Student: The target is a haloacid dehalogenase-like family hydrolase from Lentilactobacillus: MINQLFWDFDGTLFDTYPMMIAAFKRALLKMAIDEVAIDEHDIYVTMRQHDVGTAIQKAAAFYGIDEQTLRRLNKKYQVEMVEAAKPFDGVAEVLAFVKKMSGSHYLLTHRDNQAKRLLQKFDLLKYFSDFVTSDQEFPRKPNPASINWLIEKIMLIVRQPL

The starting binder is: MLNKEIKELLVKHEGIYIQPSEKQIEKIMKKAGLKDLNSYENREAFKKEMLKYMKGLQDPAGDHIDFKKVLEFLKELSKDQ

Tutor: Every structure and binding outcome here is computed rather than measured.

Student: Up, down, or flat: predicted binding after L10H/F67W/V70G/S78T in the binder?

Tutor: Down. In the binder's fourth helix, G70 has no side chain to cover target V94 as valine did. The bulkier W67 gains a hydrogen bond to target T12's backbone but loses F88, and loop residue 10 leaves target F6 for I151. Lost nonpolar contact may outweigh the new bond. The start remains the running best.

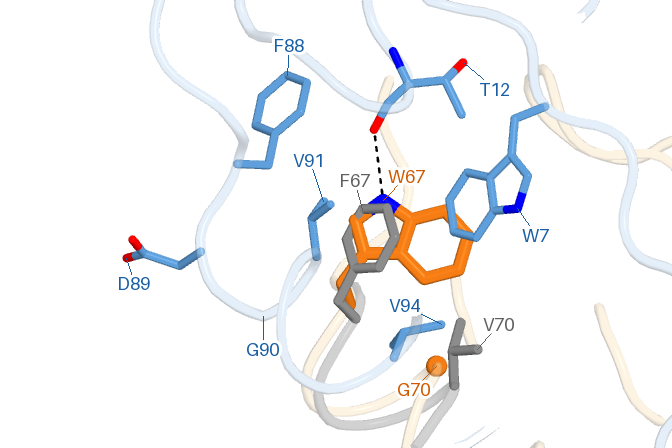
F67W/V70G near target W7, T12 and V94, with old side chains gray, new ones orange and target residues blue. The close-ups each come from a single predicted structure, whose polar contacts are dashed; the text goes by what most predictions agree on, which may be fewer bonds.

Student: Should the Y17S/Q19L/F67M/Q81E variant be considered a predicted downgrade from the running best?

Tutor: No, a large upgrade, and it becomes the running best. In the binder's second strand, S17 and L19 preserve backbone hydrogen bonds to target F6, N3 and Q4, although S17 gives up tyrosine's contact with I147. M67 keeps target W7, T12, G90, V91 and V94, losing F88, while E81 stays clear of the target. Flexible methionine may fit that nonpolar patch more comfortably, but the contacts don't readily explain so large a gain.

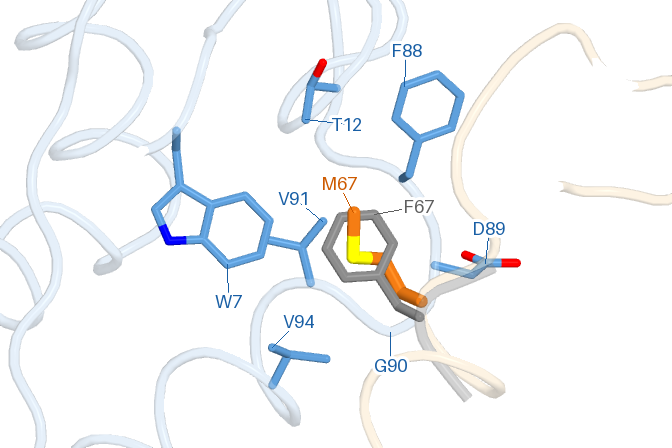
F67M beside target W7, F88, V91 and V94.

Student: Before I order K7Y/E14F/E22Y/I25N, is it expected to hurt binding?

Tutor: Yes, badly, and the binder shifts. K7, in its first helix, formed a salt bridge with target E152, which uncharged tyrosine cannot replace. In the second helix, Y22 and N25 lose their predecessors' contacts with target M1, while loop residue F14 only grazes target T12. Losing these anchors may explain the shift.

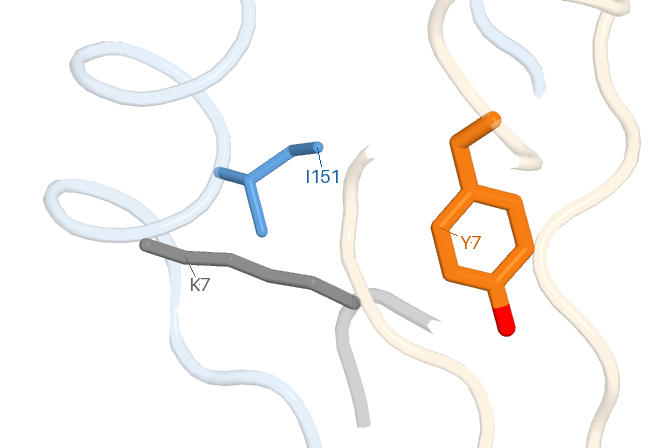
K7Y beside target I151, with the old binder laid onto the new pose.

Student: Which way does predicted binding go after N3K/I6Q/I16L: up, down, or flat?

Tutor: Up, making this the running best. In the first helix, K3 rests against target R159, which asparagine only brushed, while Q6 keeps target M1 but loses M155. In the strand, L16 adds target L5 to its W7 contact, and binder E14 gains a salt bridge with target R48. Fuller nonpolar contact and charge pairing plausibly help, though no single replacement can take the credit.

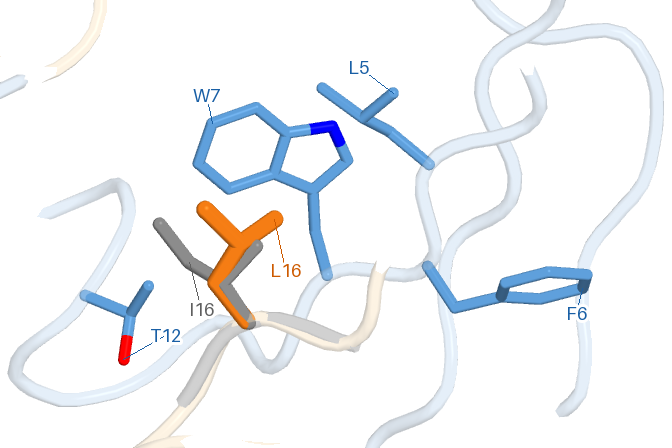
I16L beside target L5 and W7.

Student: Is L10M/L19M/S21I/I65V a downgrade in the predictions?

Tutor: Yes, a large one, with a different pose. M10 loses target F6, M19 loses the strand's hydrogen bonds to target N3 and Q4, and V65 loses a faint loop contact. I21 leaves target N3 for Q4, F6, I154 and I157. A greasy side chain in that loop may favor a competing arrangement.

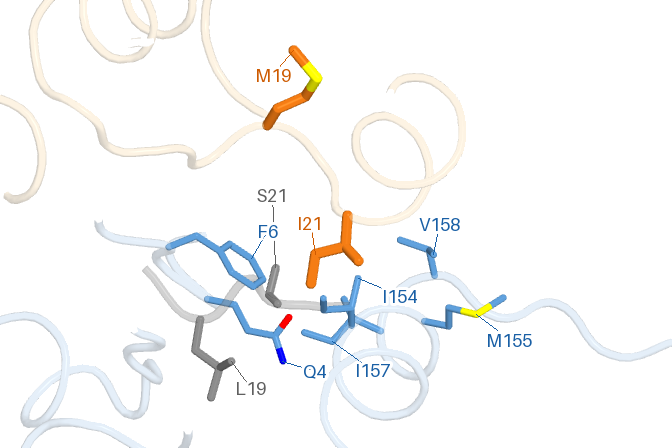
S21I/L19M near target Q4, F6 and I154, with the old binder laid onto the new pose.

Student: Would K3I/E14I/I18L/L71A hurt predicted binding?

Tutor: Yes, severely, and the pose shifts. I3 loses target R159, and I14 cannot form the salt bridge to target R48. In the fourth helix, L71 covered target E93, V94 and F97, whereas little A71 scarcely reaches V94. L18 retains target L5, so the other losses are likelier causes.

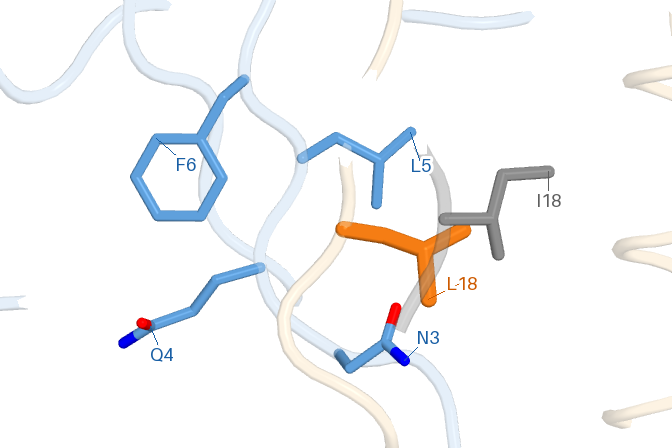
I18L beside target N3, Q4, L5 and F6.

Student: Up, down, or flat in the model for Q6I/L16I/S17Y/P60D?

Tutor: Far down. I6 leaves target M1 for M155 and Q160, I16 loses target L5, and Y17 adds target L108 and I147. Position 60 makes no lasting contact either way. Binder L19 and Q24 lose hydrogen bonds to target N3, so the strand may sit less well despite tyrosine's longer reach.

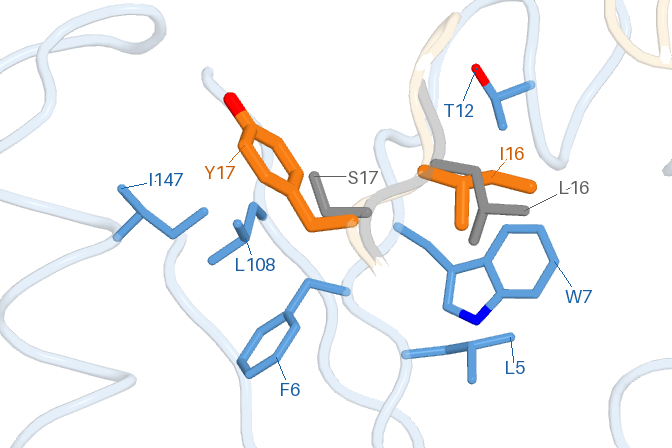
S17Y/L16I near target L5, F6, L108 and I147.

Student: Should I count G15R/L71R/L74E as a predicted downgrade?

Tutor: Yes, a steep one. No reliable placement emerges, so only the old contacts can guide us. Loop residue G15 made a backbone hydrogen bond with target D8, and L71 and L74 both lay against target F97. Charges probably suit that aromatic surface poorly, and arginine may crowd the loop.

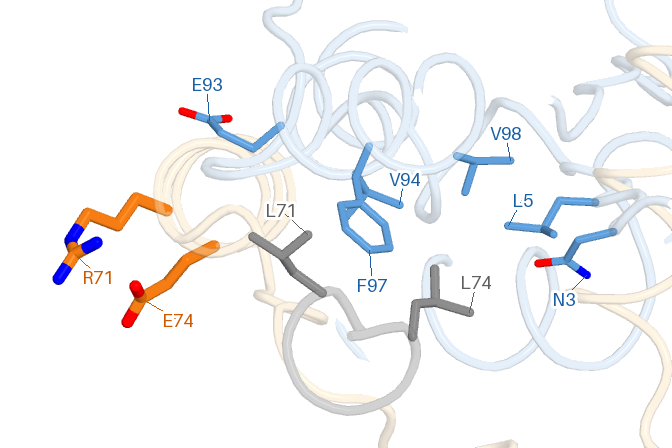
L74E/L71R near target V94 and F97, with the variant laid onto the earlier design's pose.

Student: Before K3R/L16R/L19I/K75Q goes on the order sheet, does the model say binding suffers?

Tutor: Yes, greatly, and the binder's position is uncertain. Previously, K3 met target R159, L19 paired with target Q4, and K75 lay against target F97. My main suspect is R16, which puts a charge where leucine touched nonpolar target L5 and W7.

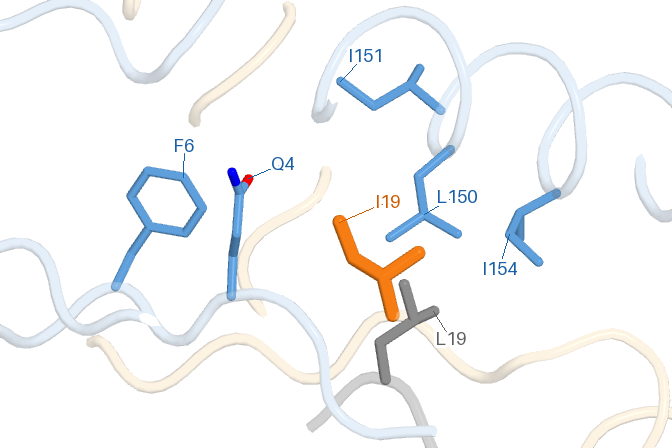
L19I near target Q4, F6 and I151.

Student: Is predicted binding up, down, or flat after K7R/S21G/L74K/K75R?

Tutor: Sharply down, with no trustworthy pose. The replacements at 7 and 75 conserve charge, but G21 removes a side chain next to target N3, and K74 puts a charge where leucine met target F97. That position may need to stay nonpolar.

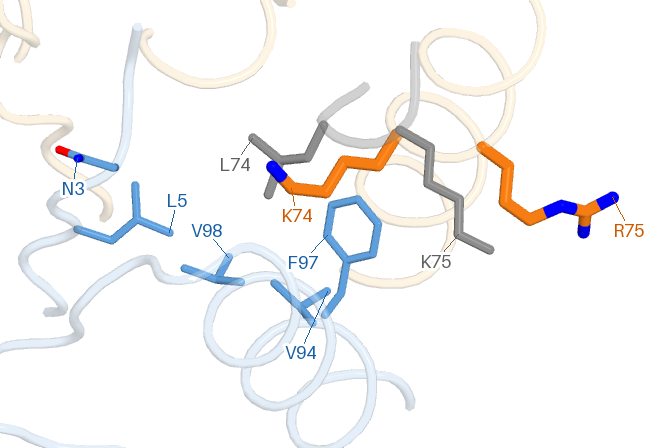
L74K/K75R near target V94, F97 and V98.

Student: Does S21L/Q58S/L71K rank as a downgrade from the running best?

Tutor: Yes, a large predicted downgrade, again without a dependable placement. Binder Q58 had no lasting contact to lose. L21 replaces a small polar neighbor of target N3 with a greasy one, and K71 brings charge toward target V94 and F97. Either could be responsible.

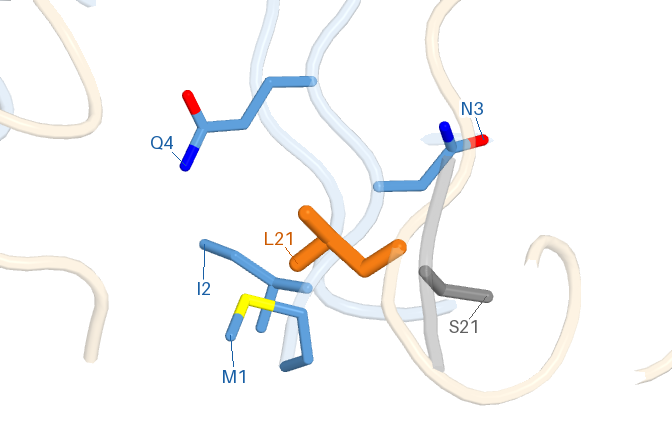
S21L near target I2 and N3, with the variant laid onto the earlier design's pose.

Student: If I order L2F/K3M/Q6E/M67W, should I expect weaker binding?

Tutor: Yes, predicted binding suffers. F2 stays off the target, M3 loses target R159, and E6 adds target M155. W67 keeps methionine's partners and hydrogen-bonds to target T12's backbone. The contacts mostly grow, so they explain little, though both variants with W67 fall behind.

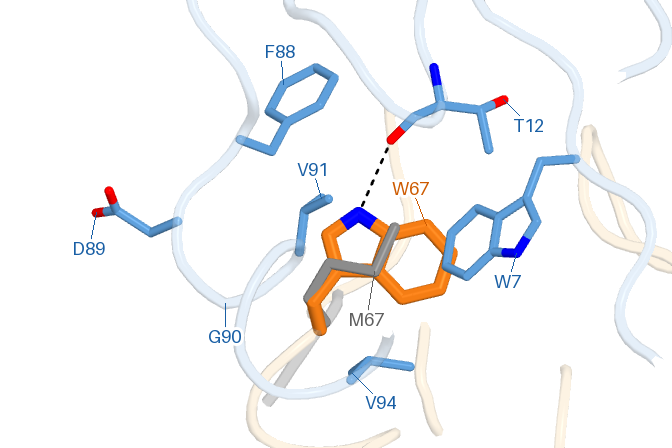
M67W beside target W7, T12 and V94.

Student: Up, down, or flat: computed binding after S17E/L19M/L71V?

Tutor: Down. E17 and M19 maintain the strand's hydrogen bonds, and M19 adds target M155, so methionine there need not break the pairing. The shorter V71 keeps target V94 and F97 but loses E93, while binder S21 and Q24 sit less closely against target N3. Those looser contacts may account for the drop.

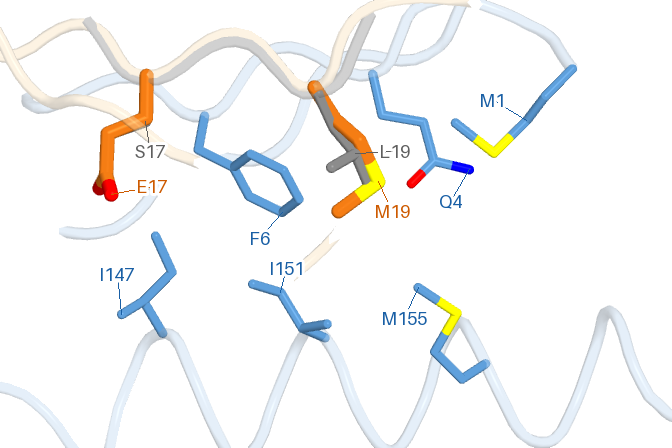
L19M/S17E near target Q4, F6 and M155.

Student: Would Q6I/L16I/S17Y be considered a predicted downgrade?

Tutor: Yes, a large one, so the earlier drop did not require P60D. All three replacements restore starting residues. I6 trades target M1 for M155, I16 loses target L5, and Y17 adds target L108 and I147. This time the hydrogen bonds to target N3 survive, so their loss isn't needed for a drop either. The trio matters, but its members' shares are unresolved.

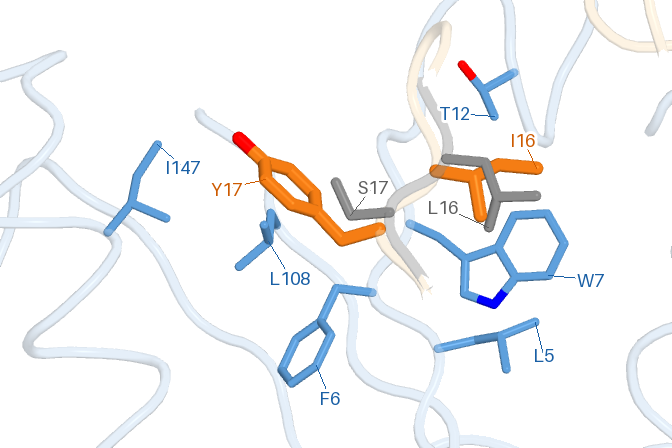
S17Y/L16I beside target L5, W7, L108 and I147.

Student: Before I order L10I/L16R/L74E, does it hurt predicted binding?

Tutor: Yes, heavily, and the binder shifts. I10 moves from target F6 to L108, and R16 abandons target L5 and W7, only brushing D8 and T12. E74 hydrogen-bonds to target N3 but sits against nonpolar F97 and V98. Placing charges at these greasy sites is probably costly.

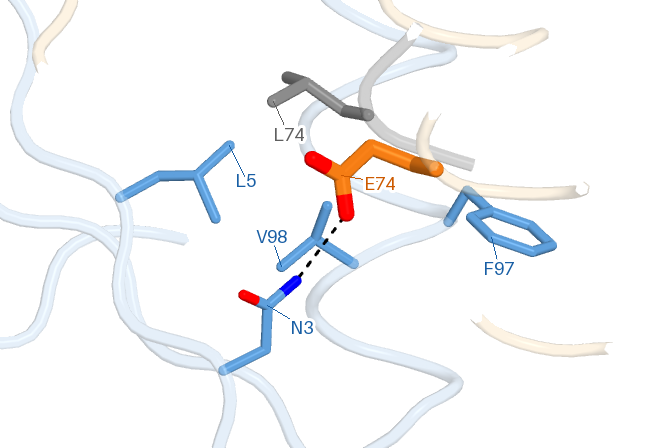
L74E near target N3, F97 and V98, with the old binder laid onto the new pose.

Student: Which design is best overall?

Tutor: The one carrying Y17S/Q19L/F67M/Q81E and N3K/I6Q/I16L. It has a confidently modelled interface and is predicted to bind far better than the start: MLKKEQKELLVKHEGLSILPSEKQIEKIMKKAGLKDLNSYENREAFKKEMLKYMKGLQDPAGDHIDMKKVLEFLKELSKDE

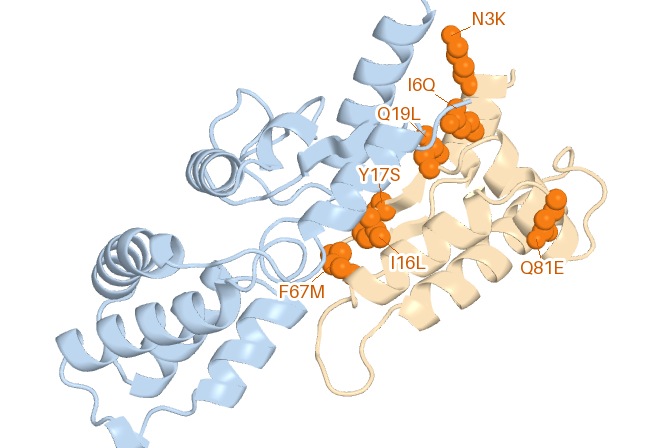
The final complex, with the target pale blue, the binder pale orange and side chains changed from the start as orange spheres.

Student: What does this target want from a binder?

Tutor: The predictions favor a strand whose backbone, across binder positions 15 to 19, pairs with target D8, F6, Q4 and N3. They favor nonpolar L16 and I18 against target L5, L10 against target F6, and small serines at 17 and 21. Alongside, a helix presents M67, V70, L71 and L74 to the largely nonpolar surface around target W7, V94 and F97. Salt bridges from binder K7 to target E152 and binder E14 to target R48 complete the best design.

They disfavor variants with charges at 16, 71 or 74, smaller side chains at 70 or 71, tryptophan at 67, greasy residues at 21, or the combined return to I6, I16 and Y17. Because replacements came in groups, each single-position preference remains an inference.